# Tuning a helical minibinder against a GIY-YIG nuclease family protein

The surface that this binder covers consists largely of two loops, flanked by strand and helix residues. One loop presents aromatic side chains, while the other carries a proline and a leucine near a strand's tryptophan and isoleucine. They belong to a GIY-YIG nuclease family protein from Alteromonadales.

Target sequence: MRFSHKDKKDERVSSQSTYAFDYPDKLDQAPLGLGVFVLLNEASDVLYVGCAVKSRFEVALSELKGKSAARDVVSYRWFITNDELSANTLKMDWIEKYQPSNQVL

Starting binder, 91 residues: HLSKAEKRAKIEAEKAEIAAIMKVEKEKALAASGGDAEIFAKEIFSRGFAAMEPKFEDRKADPDLTEDDVNELQAFLIFLLRQYVKEVEAQ

Here is the predicted structure of the unmutated complex.
């Protein structure tokens, strides 16, 4: 399922990437802060939804390199949330909505 | 209609504007944080994104800029804010 622009209006998100960034080449361009990220294929389908709450976005995204979560991934988007609870609930809502093909559990 | 050189000049001018605005926001964030690096990091990123998000959204409609160009501007903001945090952490 392609990432919906309506999800860019979620009140739990305080800031977000304007466009998708190259994965994994542009991981150093991710912000500090906490939130949610989505991994996308060339068609902008959501393949995986993750959180950056224990570690920074760059670290969280980098840890998925070479794993099943990163299969067919070419880009990512980041979403800074207001707090950790918002990040966790947003992640769960988007996993349910998008049913990402690379998502485990 | 911009040439490659003209587009580069436009992007560099946008970066200079971002830097000028964020220099002011840096001082506000320092005052609000009392020099605490963790508080400063939260403040400067919140202020930076609030100040710059309308600019990035407006640039989506700019016919002279590609997605990569807009990403370069947002990446420059993030790089700049990361540098400010490193400066405070080093104190």
């Amino acid at each position: 399922m392609r990432f919906s622009h309506k999800d860019k209006k979620d009140e739990r998100v305080s800031s977000q990437s304007t466009y998708a960034f190259d994965y994994p080449d542009k991981l150093d361009q991710a912000p500090l802060g906490l939130g949610v990220f989505v991994l996308l294929n060339e068609a902008s389908d959501v393949l995986y939804v993750g959180c950056a709450v224990k570690s920074r976005f760059e670290v969280a995204l980098s840890e998925l390199k070479g794993k099943s979560a990163a299969r067919d991934v070419v880009s990512y988007r980041w979403f800074i949330t207001n707090d950790e609870l918002s990040a966790n609930t947003l992640k769960m809502d988007w996993i349910e909505k998008y049913q990402p093909s690379n998502q485990v559990l | 209609h911009l040439s490659k050189a003209e587009k580069r000049a436009k992007i560099e001018a946008e970066k200079a504007e971002i830097a000028a605005i964020m220099k002011v926001e840096k001082e506000k964030a320092l005052a609000a944080s009392g020099g605490d690096a963790e508080i400063f990091a939260k403040e400067i990123f919140s202020r930076g994104f609030a100040a710059m998000e309308p600019k990035f959204e407006d640039r989506k409609a700019d016919p002279d800029l590609t997605e990569d160009d807009v990403n370069e501007l947002q990446a420059f903001l993030i790089f700049l804010l990361r540098q400010y945090v490193k400066e405070v952490e080093a104190q």

The binder lays its second and third helices across these target loops, S17 to F21 and A30 to G33. All structures and outcomes here are calculated, not measured. Each design is made from the best design so far and compared with it, and edits carry forward only when they improve on it.

## Design 1: E67A+I78R

Both edits fall in binder helix 3, where E67 rests against target Y19 and I78 sits among target Q29, A30, P31 and W78. Predicted affinity decreases sharply, and no reliable complex emerges. A long, charged arginine probably suits the largely nonpolar site poorly, although alanine may also give up the contact with target Y19.

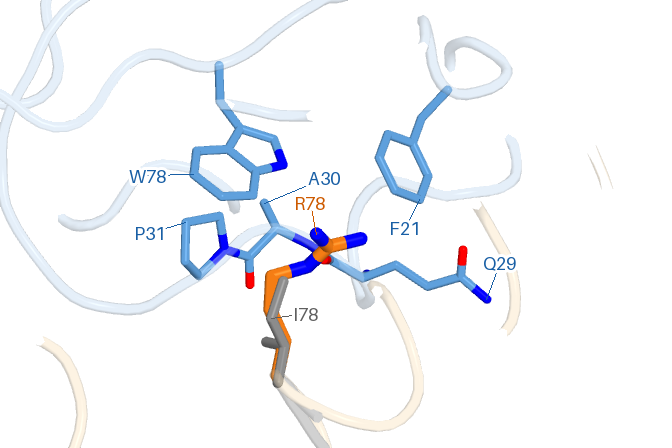
I78R, overlaid on the earlier pose near target Q29, P31 and W78, with the old side chain gray, the new one orange and target residues blue. Dashes in these pictures mark polar contacts in a single prediction; some don't hold up in repeat predictions, and the text doesn't count them.

## Design 2: E57W+Q74I

Binder E57, in helix 2, only grazes target T18. Binder Q74, in helix 3, hydrogen bonds to the backbone of target Q16 and T18 and touches target S17 and W78. The calculation strongly disfavors the pair and cannot place the binder with confidence. Isoleucine's side chain cannot make glutamine's hydrogen bonds, a plausible cause, but the bulky tryptophan may contribute.

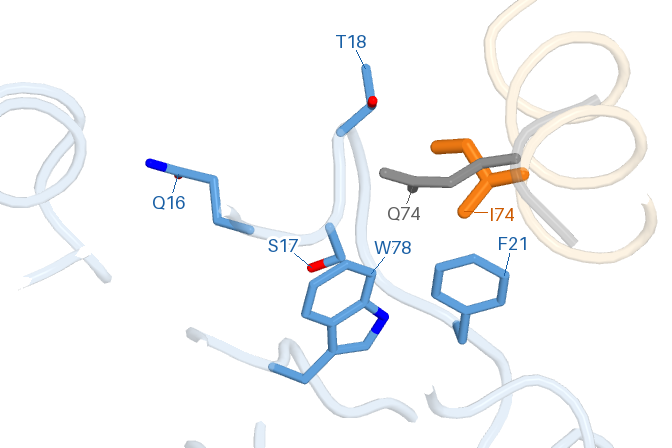
Q74I, overlaid on the earlier pose beside target Q16, S17, T18 and W78.

## Design 3: R82T

From binder helix 3, R82 hydrogen bonds to the backbone of target D28 and A30 and forms a salt bridge with target E58. The edit scores below the starting design, leaving the binding geometry uncertain. Threonine is probably too short to reach these partners.

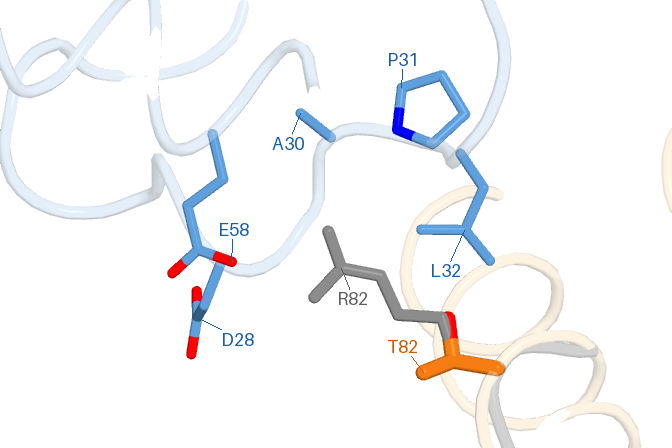
R82T, overlaid on the earlier pose with target D28, A30 and E58.

## Design 4: E67Y+I78M

Tyrosine replaces the binder glutamate beside target Y19, and methionine replaces the isoleucine against target P31 and W78. The combination is predicted to be severely damaging, and yields no dependable structure. Both replacements offer nonpolar surface, which suggests that hydrophobicity alone is insufficient, though their effects cannot be separated.

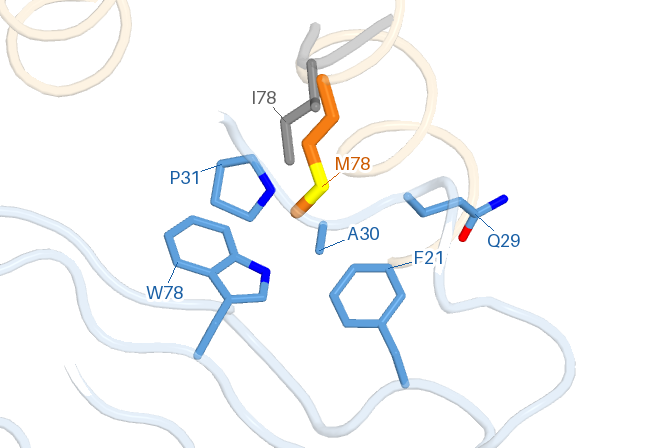
I78M, overlaid on the earlier pose among target Q29, A30, P31 and W78.

## Design 5: E67F+A75W

Two aromatic rings enter binder helix 3, where E67 contacts target Y19 and the small A75 meets target Q29. This design scores far below the start, with its placement unresolved. Tryptophan may not fit where alanine approaches the target, but the phenylalanine could also be responsible.

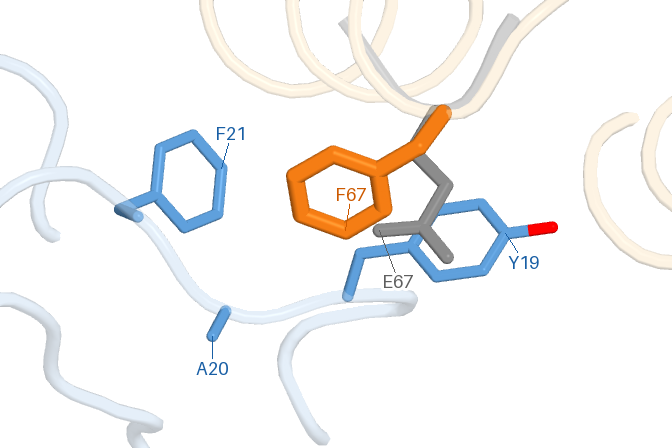
E67F, overlaid on the earlier pose near target Y19, A20 and F21.

## Design 6: K60F

Binder K60, in helix 2, lies along target T18 and Y19, close to the like charge of target K8. Predicted affinity decreases, and the new contacts cannot be assigned reliably. Removing a possible repulsion is not enough here, perhaps because a flexible chain with a polar tip fits this loop better than a rigid ring.

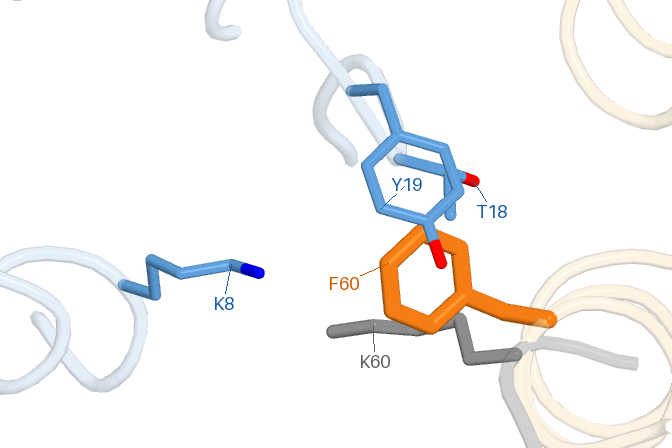
K60F, overlaid on the earlier pose with target K8, T18 and Y19.

## Design 7: E57D

This edit keeps the charge of binder E57, which just brushes target T18, and shortens it by one carbon. The calculation disfavors it and settles on no clear binding mode. So faint an original contact does not explain the result.

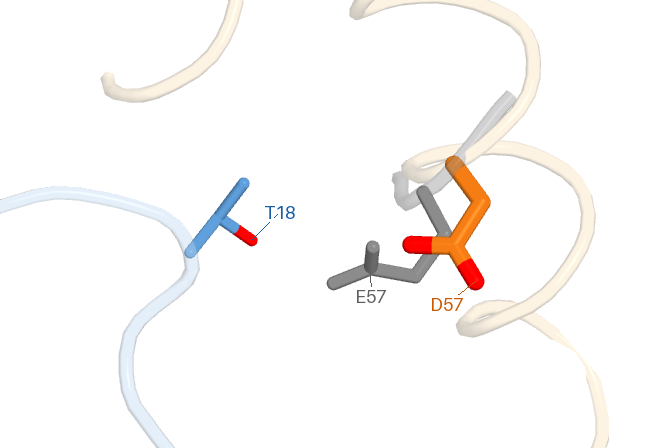
E57D beside target T18.

## Design 8: E67I+I78V

Isoleucine takes the binder position next to target Y19, while valine trims the side chain facing target Q29, A30, P31 and W78. The pair is predicted to be damaging, and the modelled arrangement is unreliable. Valine may underfill its site, and both new residues branch near the backbone, a shape that helices generally disfavor.

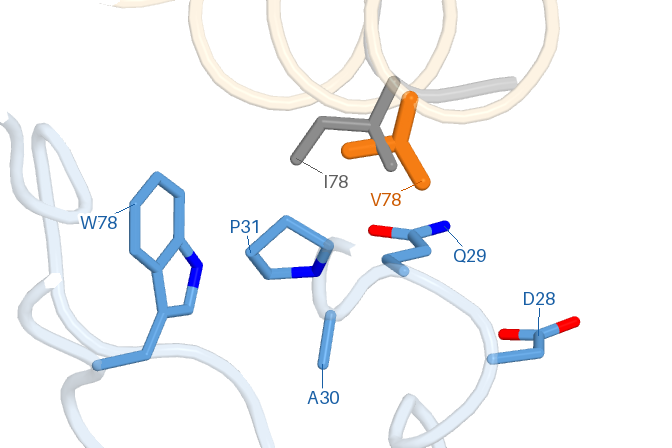
I78V with target Q29, A30, P31 and W78.

## Design 9: E53S+I78N

Binder E53, in helix 2, makes only glancing contact with target S14, whereas binder I78 nestles against target Q29 to P31 and W78. The edits are predicted to be tolerated, scoring about level with the start, which remains the best design so far.

Binder S53 skims target S14 and S15, and N78 hydrogen bonds to the backbone of target D28 and A30. Elsewhere, binder F49 loses contact with target S15, and binder V85 with target L32. The new hydrogen bonds may roughly compensate for the lost packing.

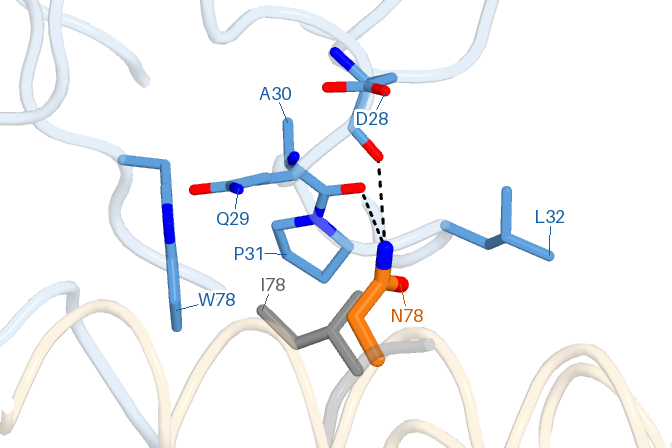
I78N with target D28, A30, P31 and W78.

## Design 10: K60Q+E67F

Both original binder residues touch target Y19, and K60 also meets target T18 and lies near target K8. The design scores below the start and gives no trustworthy complex. Disturbed packing around target Y19 may outweigh any relief of charge repulsion, but neither edit is isolated.

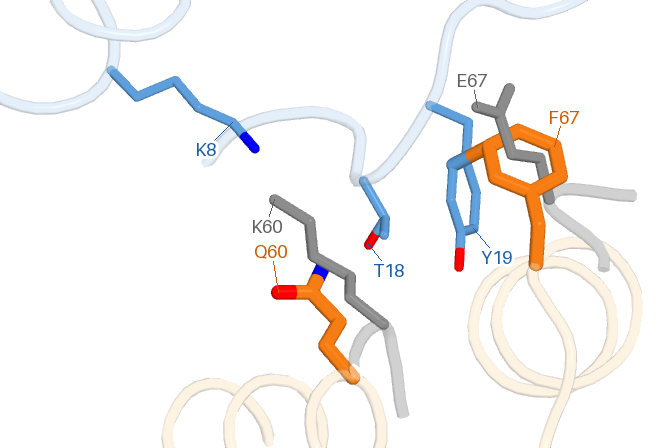
K60Q+E67F near target K8, T18 and Y19.

## Design 11: F45E+Q83E

Binder F45, in helix 2, leans on target P31 and L32, while binder Q83, in helix 3, has no lasting contact with the target. Predicted affinity increases, and both edits carry forward in the new best design so far.

Binder E45 hydrogen bonds to the backbone of target L32 and G33 and lies against target L32 and I80. Its carboxylate can accept bonds from backbone NH groups, as phenylalanine cannot. This is the likelier source of the gain, since binder E83 still makes no stable contact, although an indirect contribution remains possible.

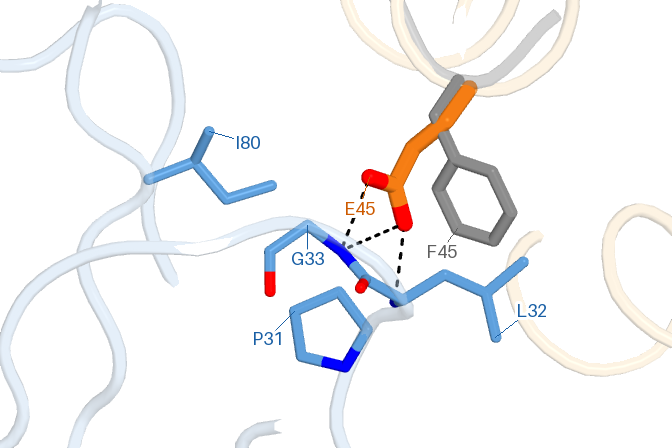
F45E with target P31, L32, G33 and I80.

## Design 12: I78R

Arginine again replaces the binder isoleucine that contacts target Q29, A30, P31 and W78, now as a lone edit. It is strongly disfavored by the calculation, which finds no convincing placement. This time the loss belongs to arginine, probably because the site cannot accommodate its length and charge. The same edit could account for much of design 1's result.

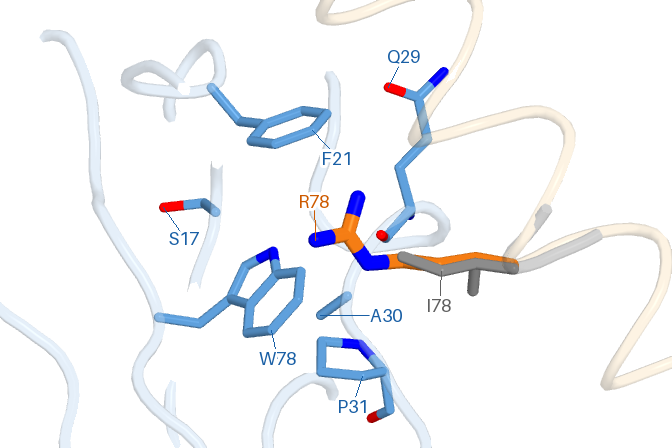
I78R, overlaid on the earlier pose near target F21, Q29, P31 and W78.

## Design 13: I78W+R82H

Binder I78 rests on target Q29 to P31 and W78. One turn along, binder R82 bonds to the backbone of target D28 and A30, touches target L32 and pairs with target E58. With rings at both positions, predicted affinity decreases.

The binder's new tryptophan contacts target P31, W78 and I80, but H82 keeps only the contact with target L32. Binder E45 loses its backbone bonds and its packing against target L32, and binder D68 approaches the like charge of target D22. Aromatic packing apparently fails to repay these losses.

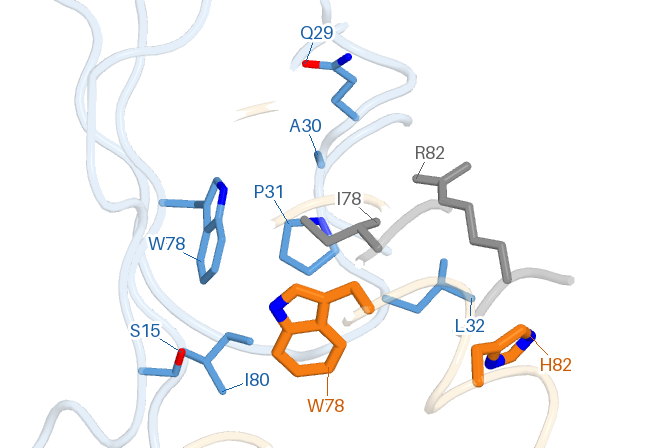
I78W+R82H with target A30, P31, L32, W78 and I80.

## Design 14: F49Y+V70K

In binder helix 2, F49 sits among target S15, P31, W78 and I80; in helix 3, V70 meets target T18 and Y19. The design scores far below the best design so far, without a well-defined complex. Each edit adds a polar group to a packing contact, so the cost may come from burying the hydroxyl, the charge or both.

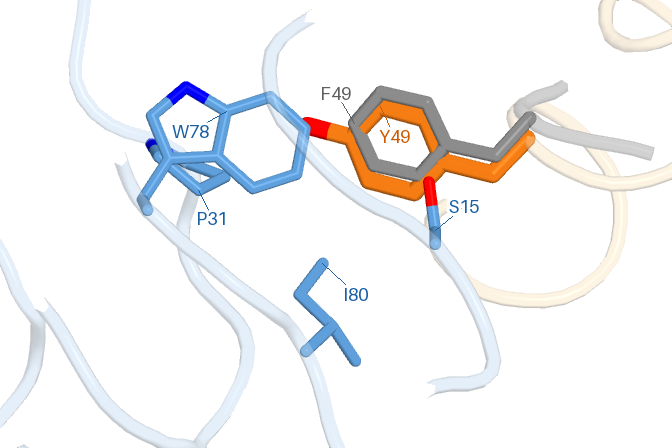
F49Y among target S15, P31, W78 and I80.

## Design 15: N71W+V85T

In binder helix 3, N71 hydrogen bonds to the backbone of target A20 and touches target Y19 and F21, while V85 contacts target L32. The calculation disfavors these edits.

The binder adopts a different pose, with W71 against target C51, N88, K91, M92 and I95 and hydrogen bonded to the target N88 backbone. Binder T85 has no persistent contact. Tryptophan may be too large for the original site, and its new neighbors do not add up to a better interface.

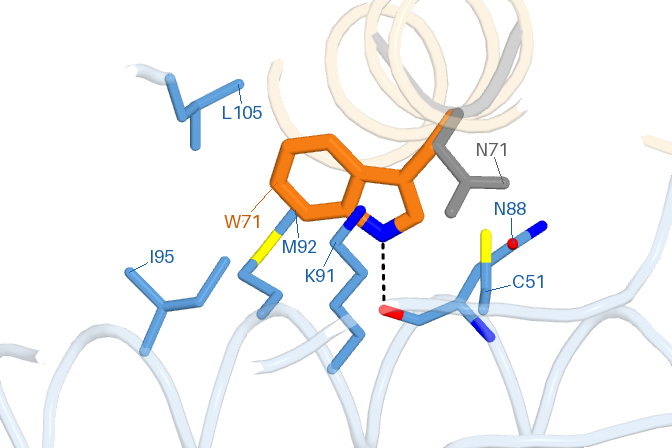
N71W, with the old binder overlaid on the new pose near target C51, N88, K91, M92 and I95.

## Design 16: E45Q+R82K

Binder E45 bonds to the backbone of target L32 and G33. Binder R82 bonds to that of target D28 and A30 and makes the salt bridge with target E58. Predicted affinity increases sharply, so both edits carry forward.

Binder Q45 retains the backbone bonds and the contact with target I80, but no longer packs against target L32. Binder K82 also retains its backbone bonds and lies along target P31 and L32. The salt bridge disappears, so it seems dispensable. Lysine's compact charged tip may suit the backbone carbonyls better, though this comparison alone cannot apportion credit.

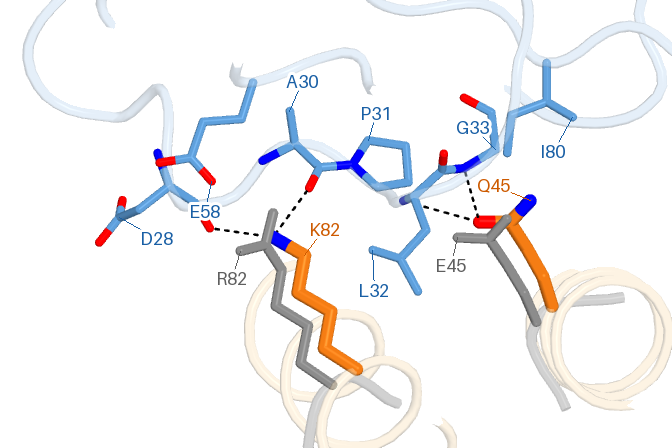
E45Q+R82K with target D28, A30, L32, G33 and E58.

## Design 17: Q45E

Glutamate returns in place of binder Q45, which bonds to the backbone of target L32 and G33 and touches target I80. The edit is predicted to be advantageous and is kept.

Binder E45 preserves those contacts and regains packing against target L32, while binder N71 gains contact with target Y19. A charged carboxylate is probably a better partner for backbone NH groups than a neutral amide. Because this design differs from design 11 only by R82K, the gain between those two belongs to lysine.

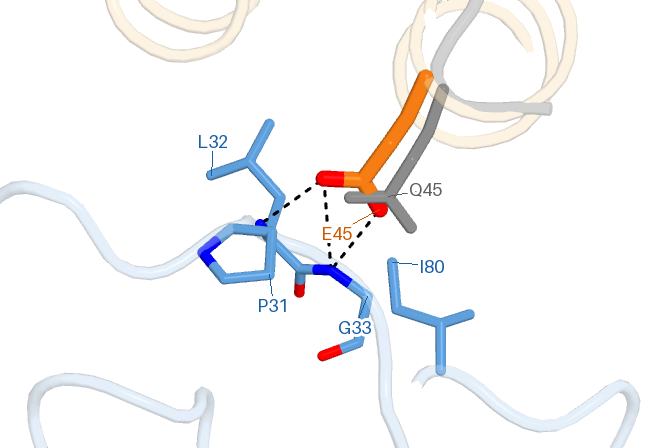
Q45E with target P31, L32, G33 and I80.

## What this target wants from a binder

Design 17 is the best overall. It carries F45E+R82K+Q83E, scores far above the start and has a confidently predicted interface.

Final sequence: HLSKAEKRAKIEAEKAEIAAIMKVEKEKALAASGGDAEIFAKEIESRGFAAMEPKFEDRKADPDLTEDDVNELQAFLIFLLKEYVKEVEAQ

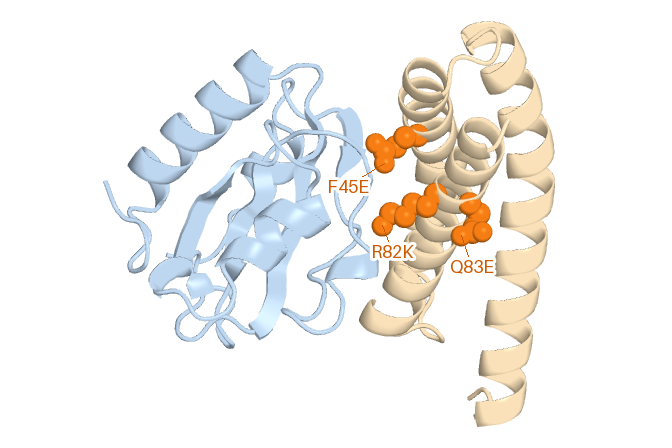
The final complex, with the target pale blue, the binder pale orange and side chains that differ from the start as orange spheres.

The predictions favor side chains that hydrogen bond to the target's backbone, with closely fitted packing between them. Around the target's proline loop, they prefer glutamate at binder position 45, facing target L32 and G33, and lysine at binder position 82, reaching target D28 and A30. Binder F49 and I78 cover target P31 and W78. Asparagine, which can bond to the nearby backbone, also appears tolerable at binder position 78, at least alongside E53S.

Along the other loop, the polar binder residues K60, N71 and Q74 bond to the target backbone between Q16 and A20 in the final model. Binder F56, E67 and V70 supply packing around target T18 and Y19, and the small binder A75 meets target Q29.

The predictions argue most directly against arginine at binder position 78, threonine at 82, phenylalanine at 60 and aspartate at 57. With less certainty, because the edits come in pairs, they also disfavor large rings at binder positions 71, 75 and 78, added polarity at 49 and 70, and nonpolar replacements at 67 and 74.